Substitutions in a minibinder against a YhbY family RNA-binding protein

The target, a YhbY family RNA-binding protein from Gammaproteobacteria: MNLTEKHKKQLRKLGHSLKPVVIIAGQGLKETVIDATNEALDAHELIKIRLRAGDRDERKQILESLTEQTAATLVGQIGFTALLFRRNRKKPKIDFAKRS

The starting binder, 89 residues long: SRIRRLLRLLEDEEKFEEARRIMREIARELRRRNARFRAEYEGLDGRRYVAAVRIEFDPESNSYNFEITVRDANGNFVPHYNIRVRRRQ

The site centres on the target's stretch from V21 to A25, which pairs through backbone hydrogen bonds with the binder's fourth strand at H80, N82 and R84. Beside it lies a target helix carrying T32, V33, A36, E39 and A40, and the target's R50 and R52 add a positively charged patch. All structures here are models, and every change in binding is predicted rather than measured.

Here's the takeaway for R20V: predicted binding deteriorates. R20, in the binder's second helix, only grazes the target's A25, and valine makes no lasting contact. So small a loss hardly explains the result, though a β-branched residue may suit the helix less well.

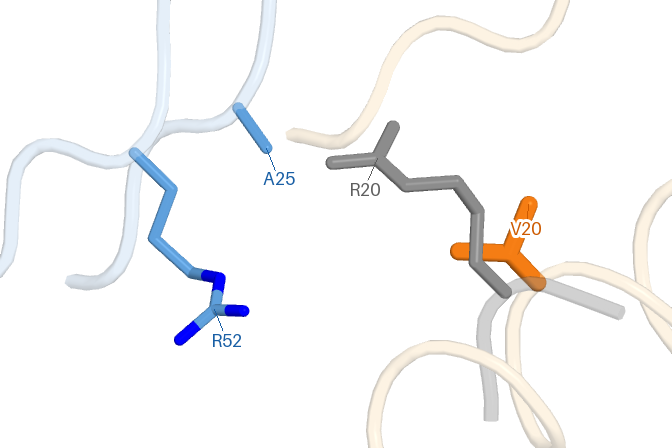
R20V near the target's A25 and R52, with the old side chain in gray, the new one in orange and target residues in blue. These views use one predicted model apiece and draw its polar contacts as dashes; the description keeps to bonds found in a majority of the models.

The binder is altered by F77S, and its modelled grip on the target loosens. The loop residue F77 rests against the target's A36, E39 and A40, whereas serine just reaches E39. The binder's H80 also loses contact with the target's V33. A small polar side chain probably leaves this part of the helix uncovered.

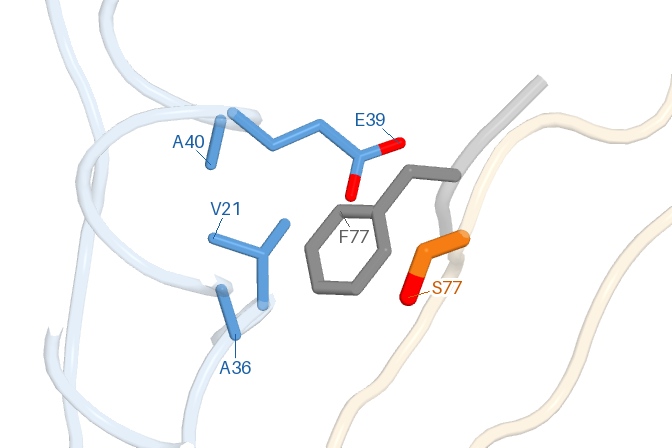
F77S beside the target's V21, A36, E39 and A40.

Against the target, the H80F mutant is predicted to perform better than the best design so far, still the starting binder. Phenylalanine keeps the backbone hydrogen bonds to the target's V21 and I23 and the contacts with V33 and A36, and it adds T32. A larger, nonpolar ring seems to suit this mostly hydrophobic surface. H80F is carried forward.

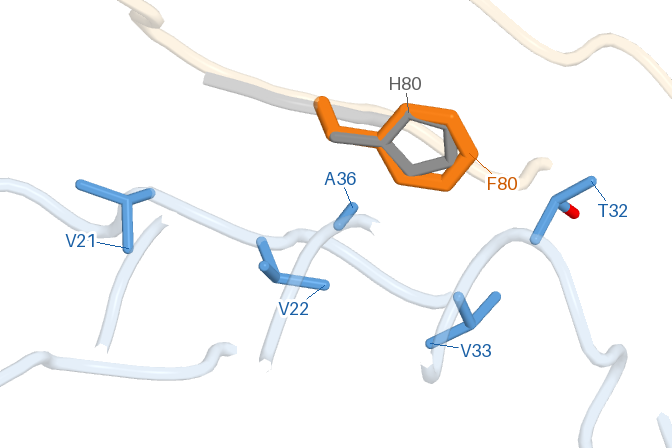
H80F among the target's V21, V22, T32, V33 and A36.

For F80M, the takeaway is that computed binding deteriorates sharply. Methionine makes the same backbone bonds and touches the same target residues, T32, V33 and A36, so the contacts alone do not explain the drop. A flexible chain may fill the space less well than a flat, rigid ring.

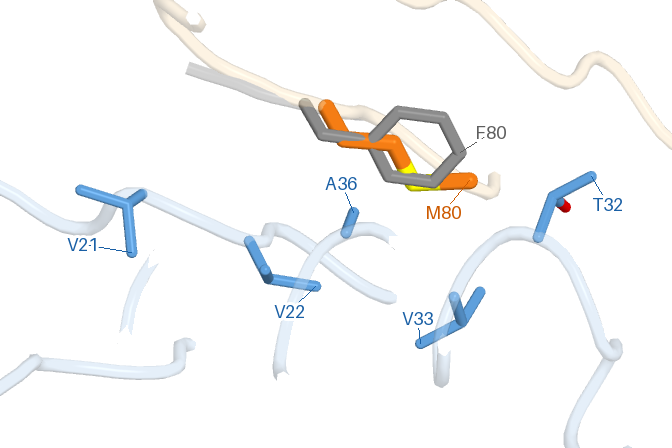
F80M among the target's V21, V22, T32, V33 and A36.

With F77Y, the binder's predicted hold becomes much weaker. Tyrosine gives up the contacts with the target's A36, E39 and A40 and merely brushes H44. The only chemical difference is a hydroxyl, which suggests that the spot has no room or no partner for a polar tip.

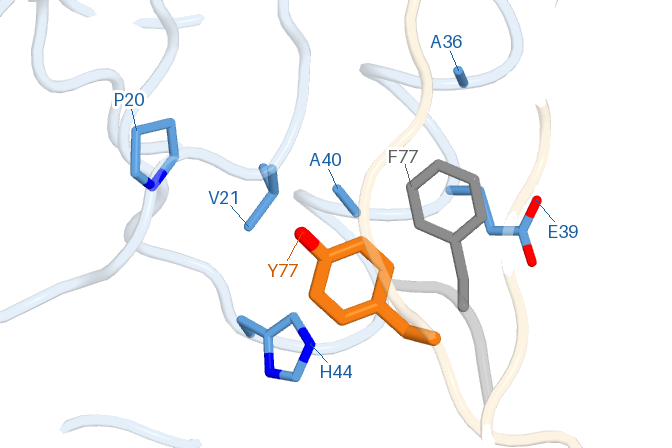
F77Y with the target's P20, V21, A36, E39, A40 and H44.

The F77H mutant is expected to perform far worse than the best design so far. The model cannot place this binder reliably, so no new contacts can be described. A smaller, more polar ring is plausibly a poor cover for the target's A36 and A40.

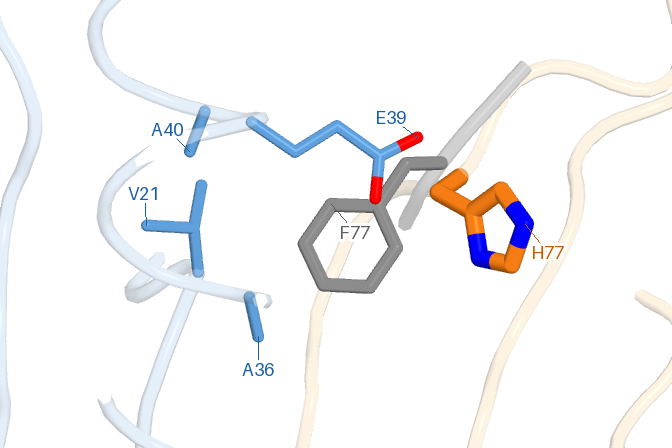
F77H near the target's V21, A36, E39 and A40.

The takeaway for F80W is a steep decline in predicted binding. Tryptophan retains the contacts of phenylalanine and adds the target's V22, but the binder's E67 loses both its hydrogen bond and its packing with the target's T32. The double ring may be too bulky, disturbing its neighbour as it fits in.

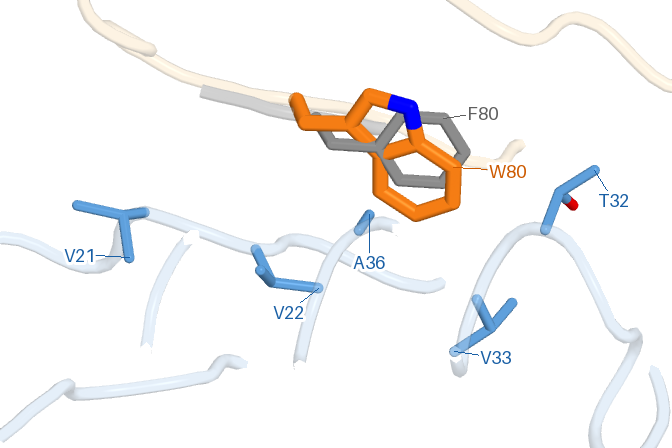
F80W among the target's V21, V22, T32, V33 and A36.

E67R alters the binder's third strand, and the modelled grip loosens greatly. Glutamate lies against the target's T32 and hydrogen-bonds to it, while the arginine mutant has no dependable placement. Arginine cannot accept that bond with its side chain, and its positive charge may be unwelcome near the target's K30.

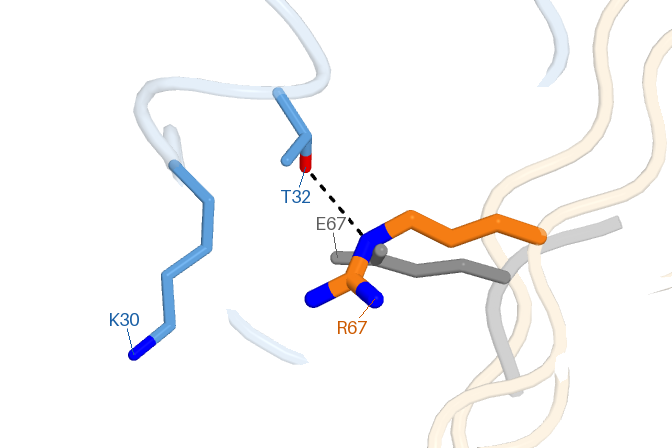
E67R near the target's K30 and T32.

Against the target, the E13R mutant is predicted to do far worse than the best design so far. E13, in a binder loop, touches the target's R50 and forms a salt bridge with it. After the charge reversal the binding geometry is uncertain, and repulsion from the target's R50 and R52 is a likely cause.

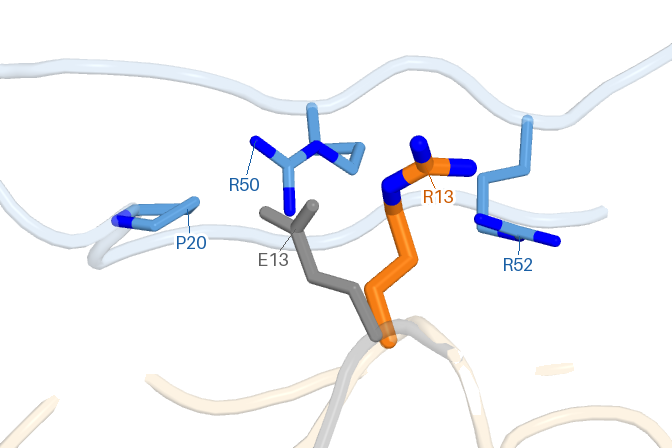
E13R, laid onto the earlier design's pose, with the target's P20, R50 and R52.

Here's the takeaway for R88D: computed binding deteriorates. This loop position near the binder's C-terminus has no stable contact with the target as either residue. The interface offers no explanation, and any effect on overall charge or on the binder's own fold is conjecture.

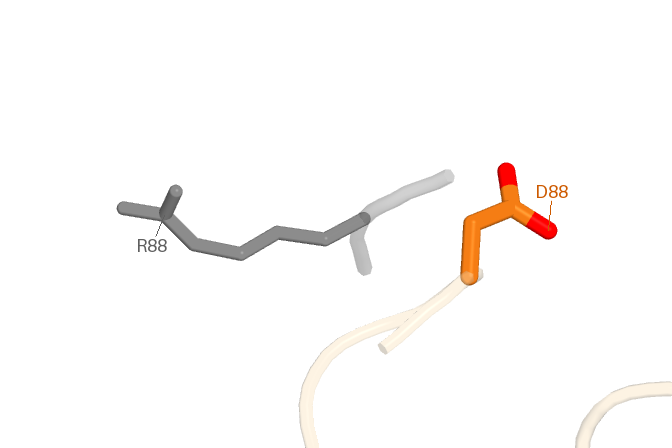
R88D, with no target residue close enough to be drawn.

The binder is altered by P79M, and its predicted grip tightens. Proline, in the fourth strand, touches the target's V21 and I23, while methionine in this model lies against P20 and V21. The longer nonpolar side chain may cover the start of the target's strand better, and removing proline may also ease the binder's strand geometry. P79M joins H80F.

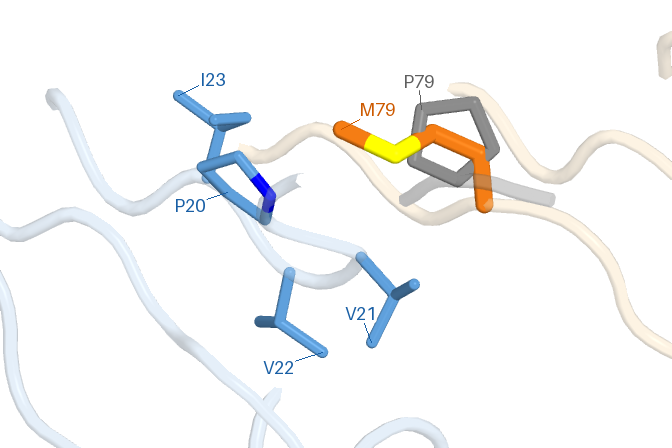
P79M alongside the target's P20, V21, V22 and I23.

The E67D mutant is expected to outperform the best design so far. Aspartate, like glutamate, sits against the target's T32 and hydrogen-bonds to it, so the contacts do not distinguish them. The shorter side chain may hold its carboxylate in place with less flexibility to give up. E67D is kept along with H80F and P79M.

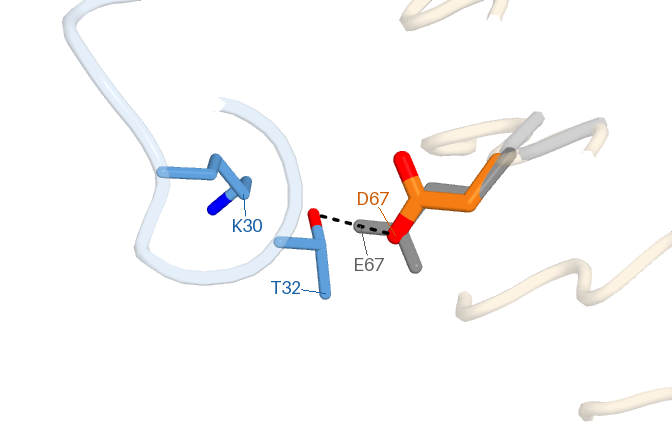
E67D next to the target's K30 and T32.

For D67S, the takeaway is that modelled binding deteriorates. Serine loses the hydrogen bond and only skims the target's T32, and the binder's N82 loses a backbone hydrogen bond to the target's G26. A short, neutral hydroxyl apparently cannot stand in for the carboxylate.

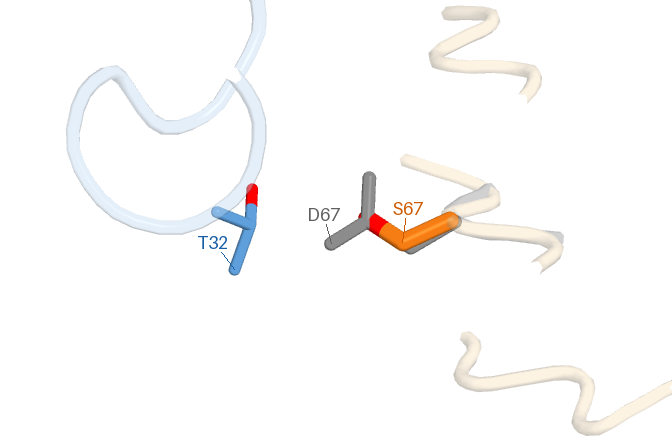
D67S next to the target's T32.

With I83V, the binder's predicted hold stays about as it was. Both residues sit in the fourth strand against the target's A25. Both are β-branched and hydrophobic, and the extra carbon of isoleucine seems to add little. I83 stays.

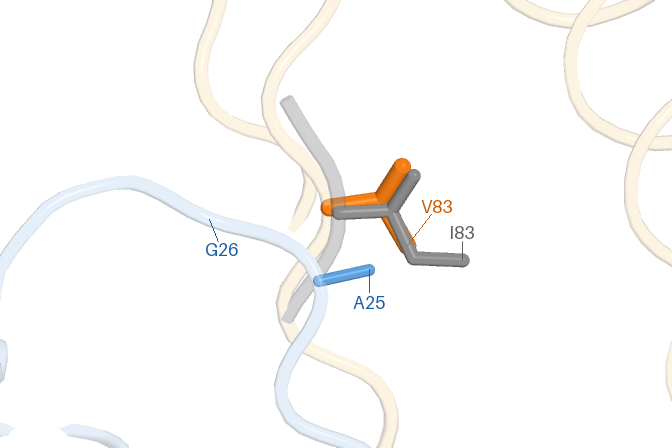
I83V beside the target's A25 and G26.

Against the target, the E13A mutant is predicted to perform on par with the best design so far. The salt bridge to the target's R50 disappears, leaving only a marginal contact. This suggests that the bridge contributes little, and that the trouble with E13R came from adding arginine more than from losing glutamate. E13 is retained.

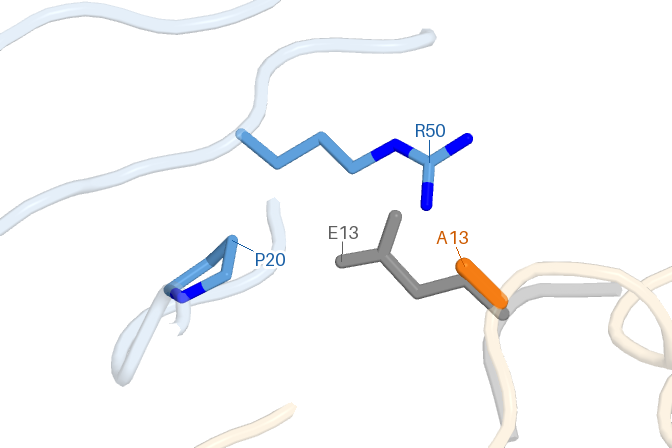
E13A near the target's P20 and R50.

The takeaway for D67L is a large fall in computed binding. Leucine is branched much like aspartate but cannot hydrogen-bond through its side chain, and it scarcely meets the target's T32. With the serine and arginine mutants, this points to a preference for an acidic hydrogen-bond acceptor here.

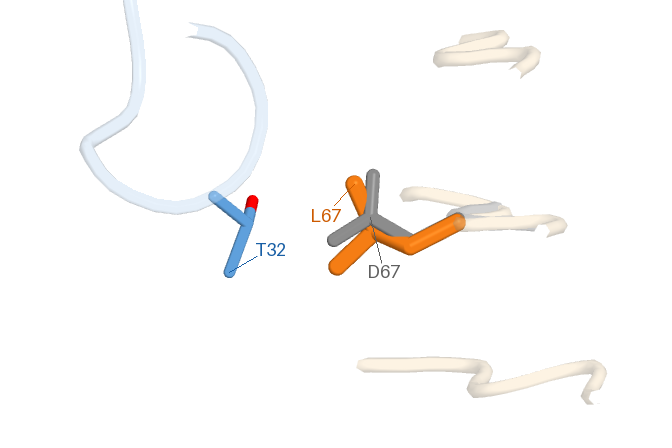
D67L next to the target's T32.

The binder is altered by N82M, and its modelled grip is essentially unchanged. Methionine keeps the backbone bonds to the target's I23 and A25 and the contact with V33. It trades the hydrogen bond to G26 for packing against the target's G26 and K30, while the binder's R84 loses touch with the target's G26 and Q27. Gains and losses may cancel, and N82 remains.

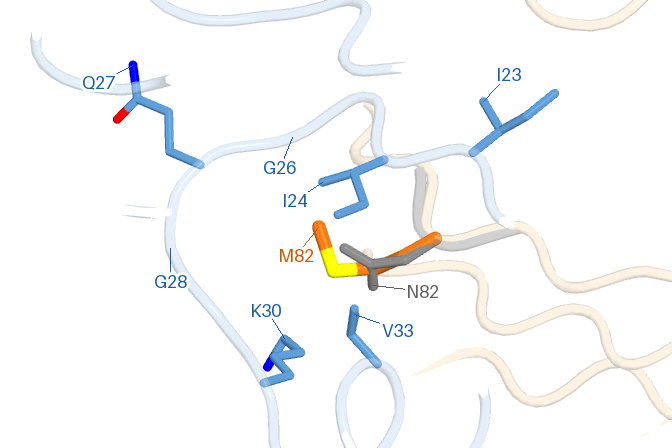
N82M among the target's I23, I24, G26, Q27, G28, K30 and V33.

The F77W mutant is expected to perform worse than the best design so far. Phenylalanine now rests on the target's V21, E39 and A40, and tryptophan keeps all three and adds V22. As at the binder's position 80, touching more of the target does not help, perhaps because the larger ring fits awkwardly.

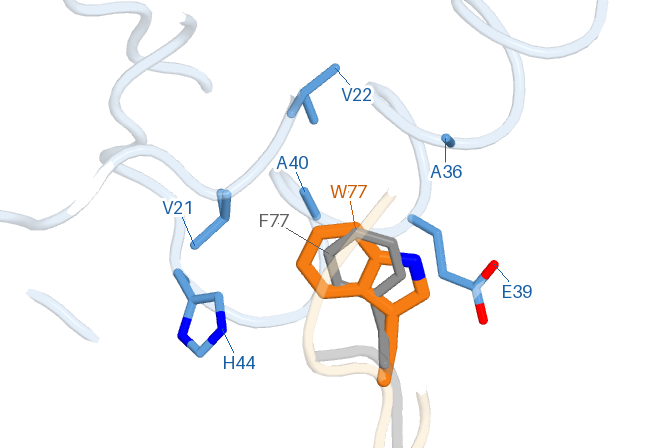
F77W with the target's V21, V22, A36, E39, A40 and H44.

Here's the takeaway for S61A: predicted binding holds steady. Serine and alanine at this binder loop position both make only glancing contact with the target's Q27, so the hydroxyl appears to matter little. The substitution is not carried forward.

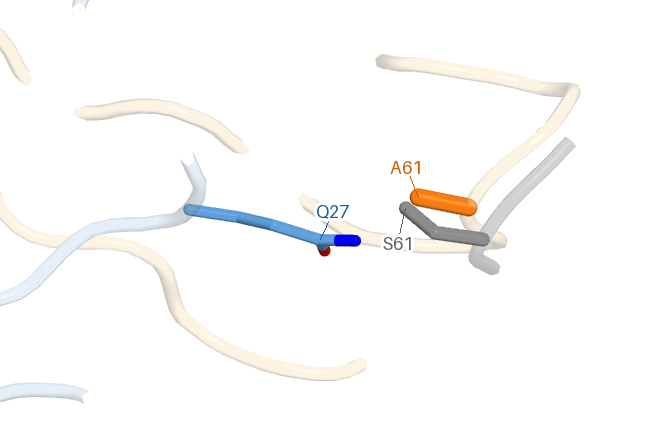
S61A near the target's Q27.

The best design overall is E67D+P79M+H80F. It is predicted to bind far better than the starting binder, and its interface is modelled with confidence.

Its sequence is: SRIRRLLRLLEDEEKFEEARRIMREIARELRRRNARFRAEYEGLDGRRYVAAVRIEFDPESNSYNFDITVRDANGNFVMFYNIRVRRRQ

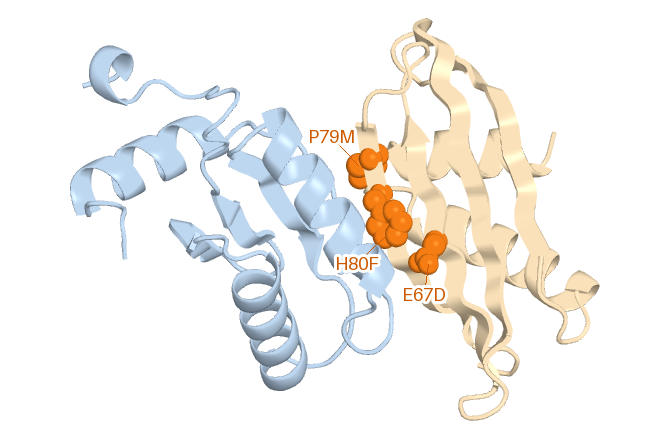
The final complex, with the target in pale blue, the binder in pale orange and the side chains that differ from the start as orange spheres.

The predictions favor a binder that pairs a strand with the target's V21 to G26, through the backbone at binder positions 80, 82 and 84, and covers the neighbouring surface with closely fitted side chains. Phenylalanine is preferred at binder position 80, against the target's T32, V33 and A36, and at 77, against V21, E39 and A40. Every smaller, larger or more polar alternative tried at either position fares worse. Methionine is favored over proline at binder position 79, where it covers the target's P20, V21 and I23 in the final model. Position 67 calls for an acidic partner for the target's T32, with aspartate ahead of glutamate.

There is more latitude elsewhere on the binder, where the models tolerate alanine at 13 or 61, methionine at 82 and valine at 83. The binder's R71 forms a salt bridge with the target's E39, but its importance is untested. The predictions argue against arginine at binder positions 13 and 67, near the target's own positive charges, and against serine or leucine at 67. They also favor keeping the binder's R20 and R88, although neither makes substantial contact with the target.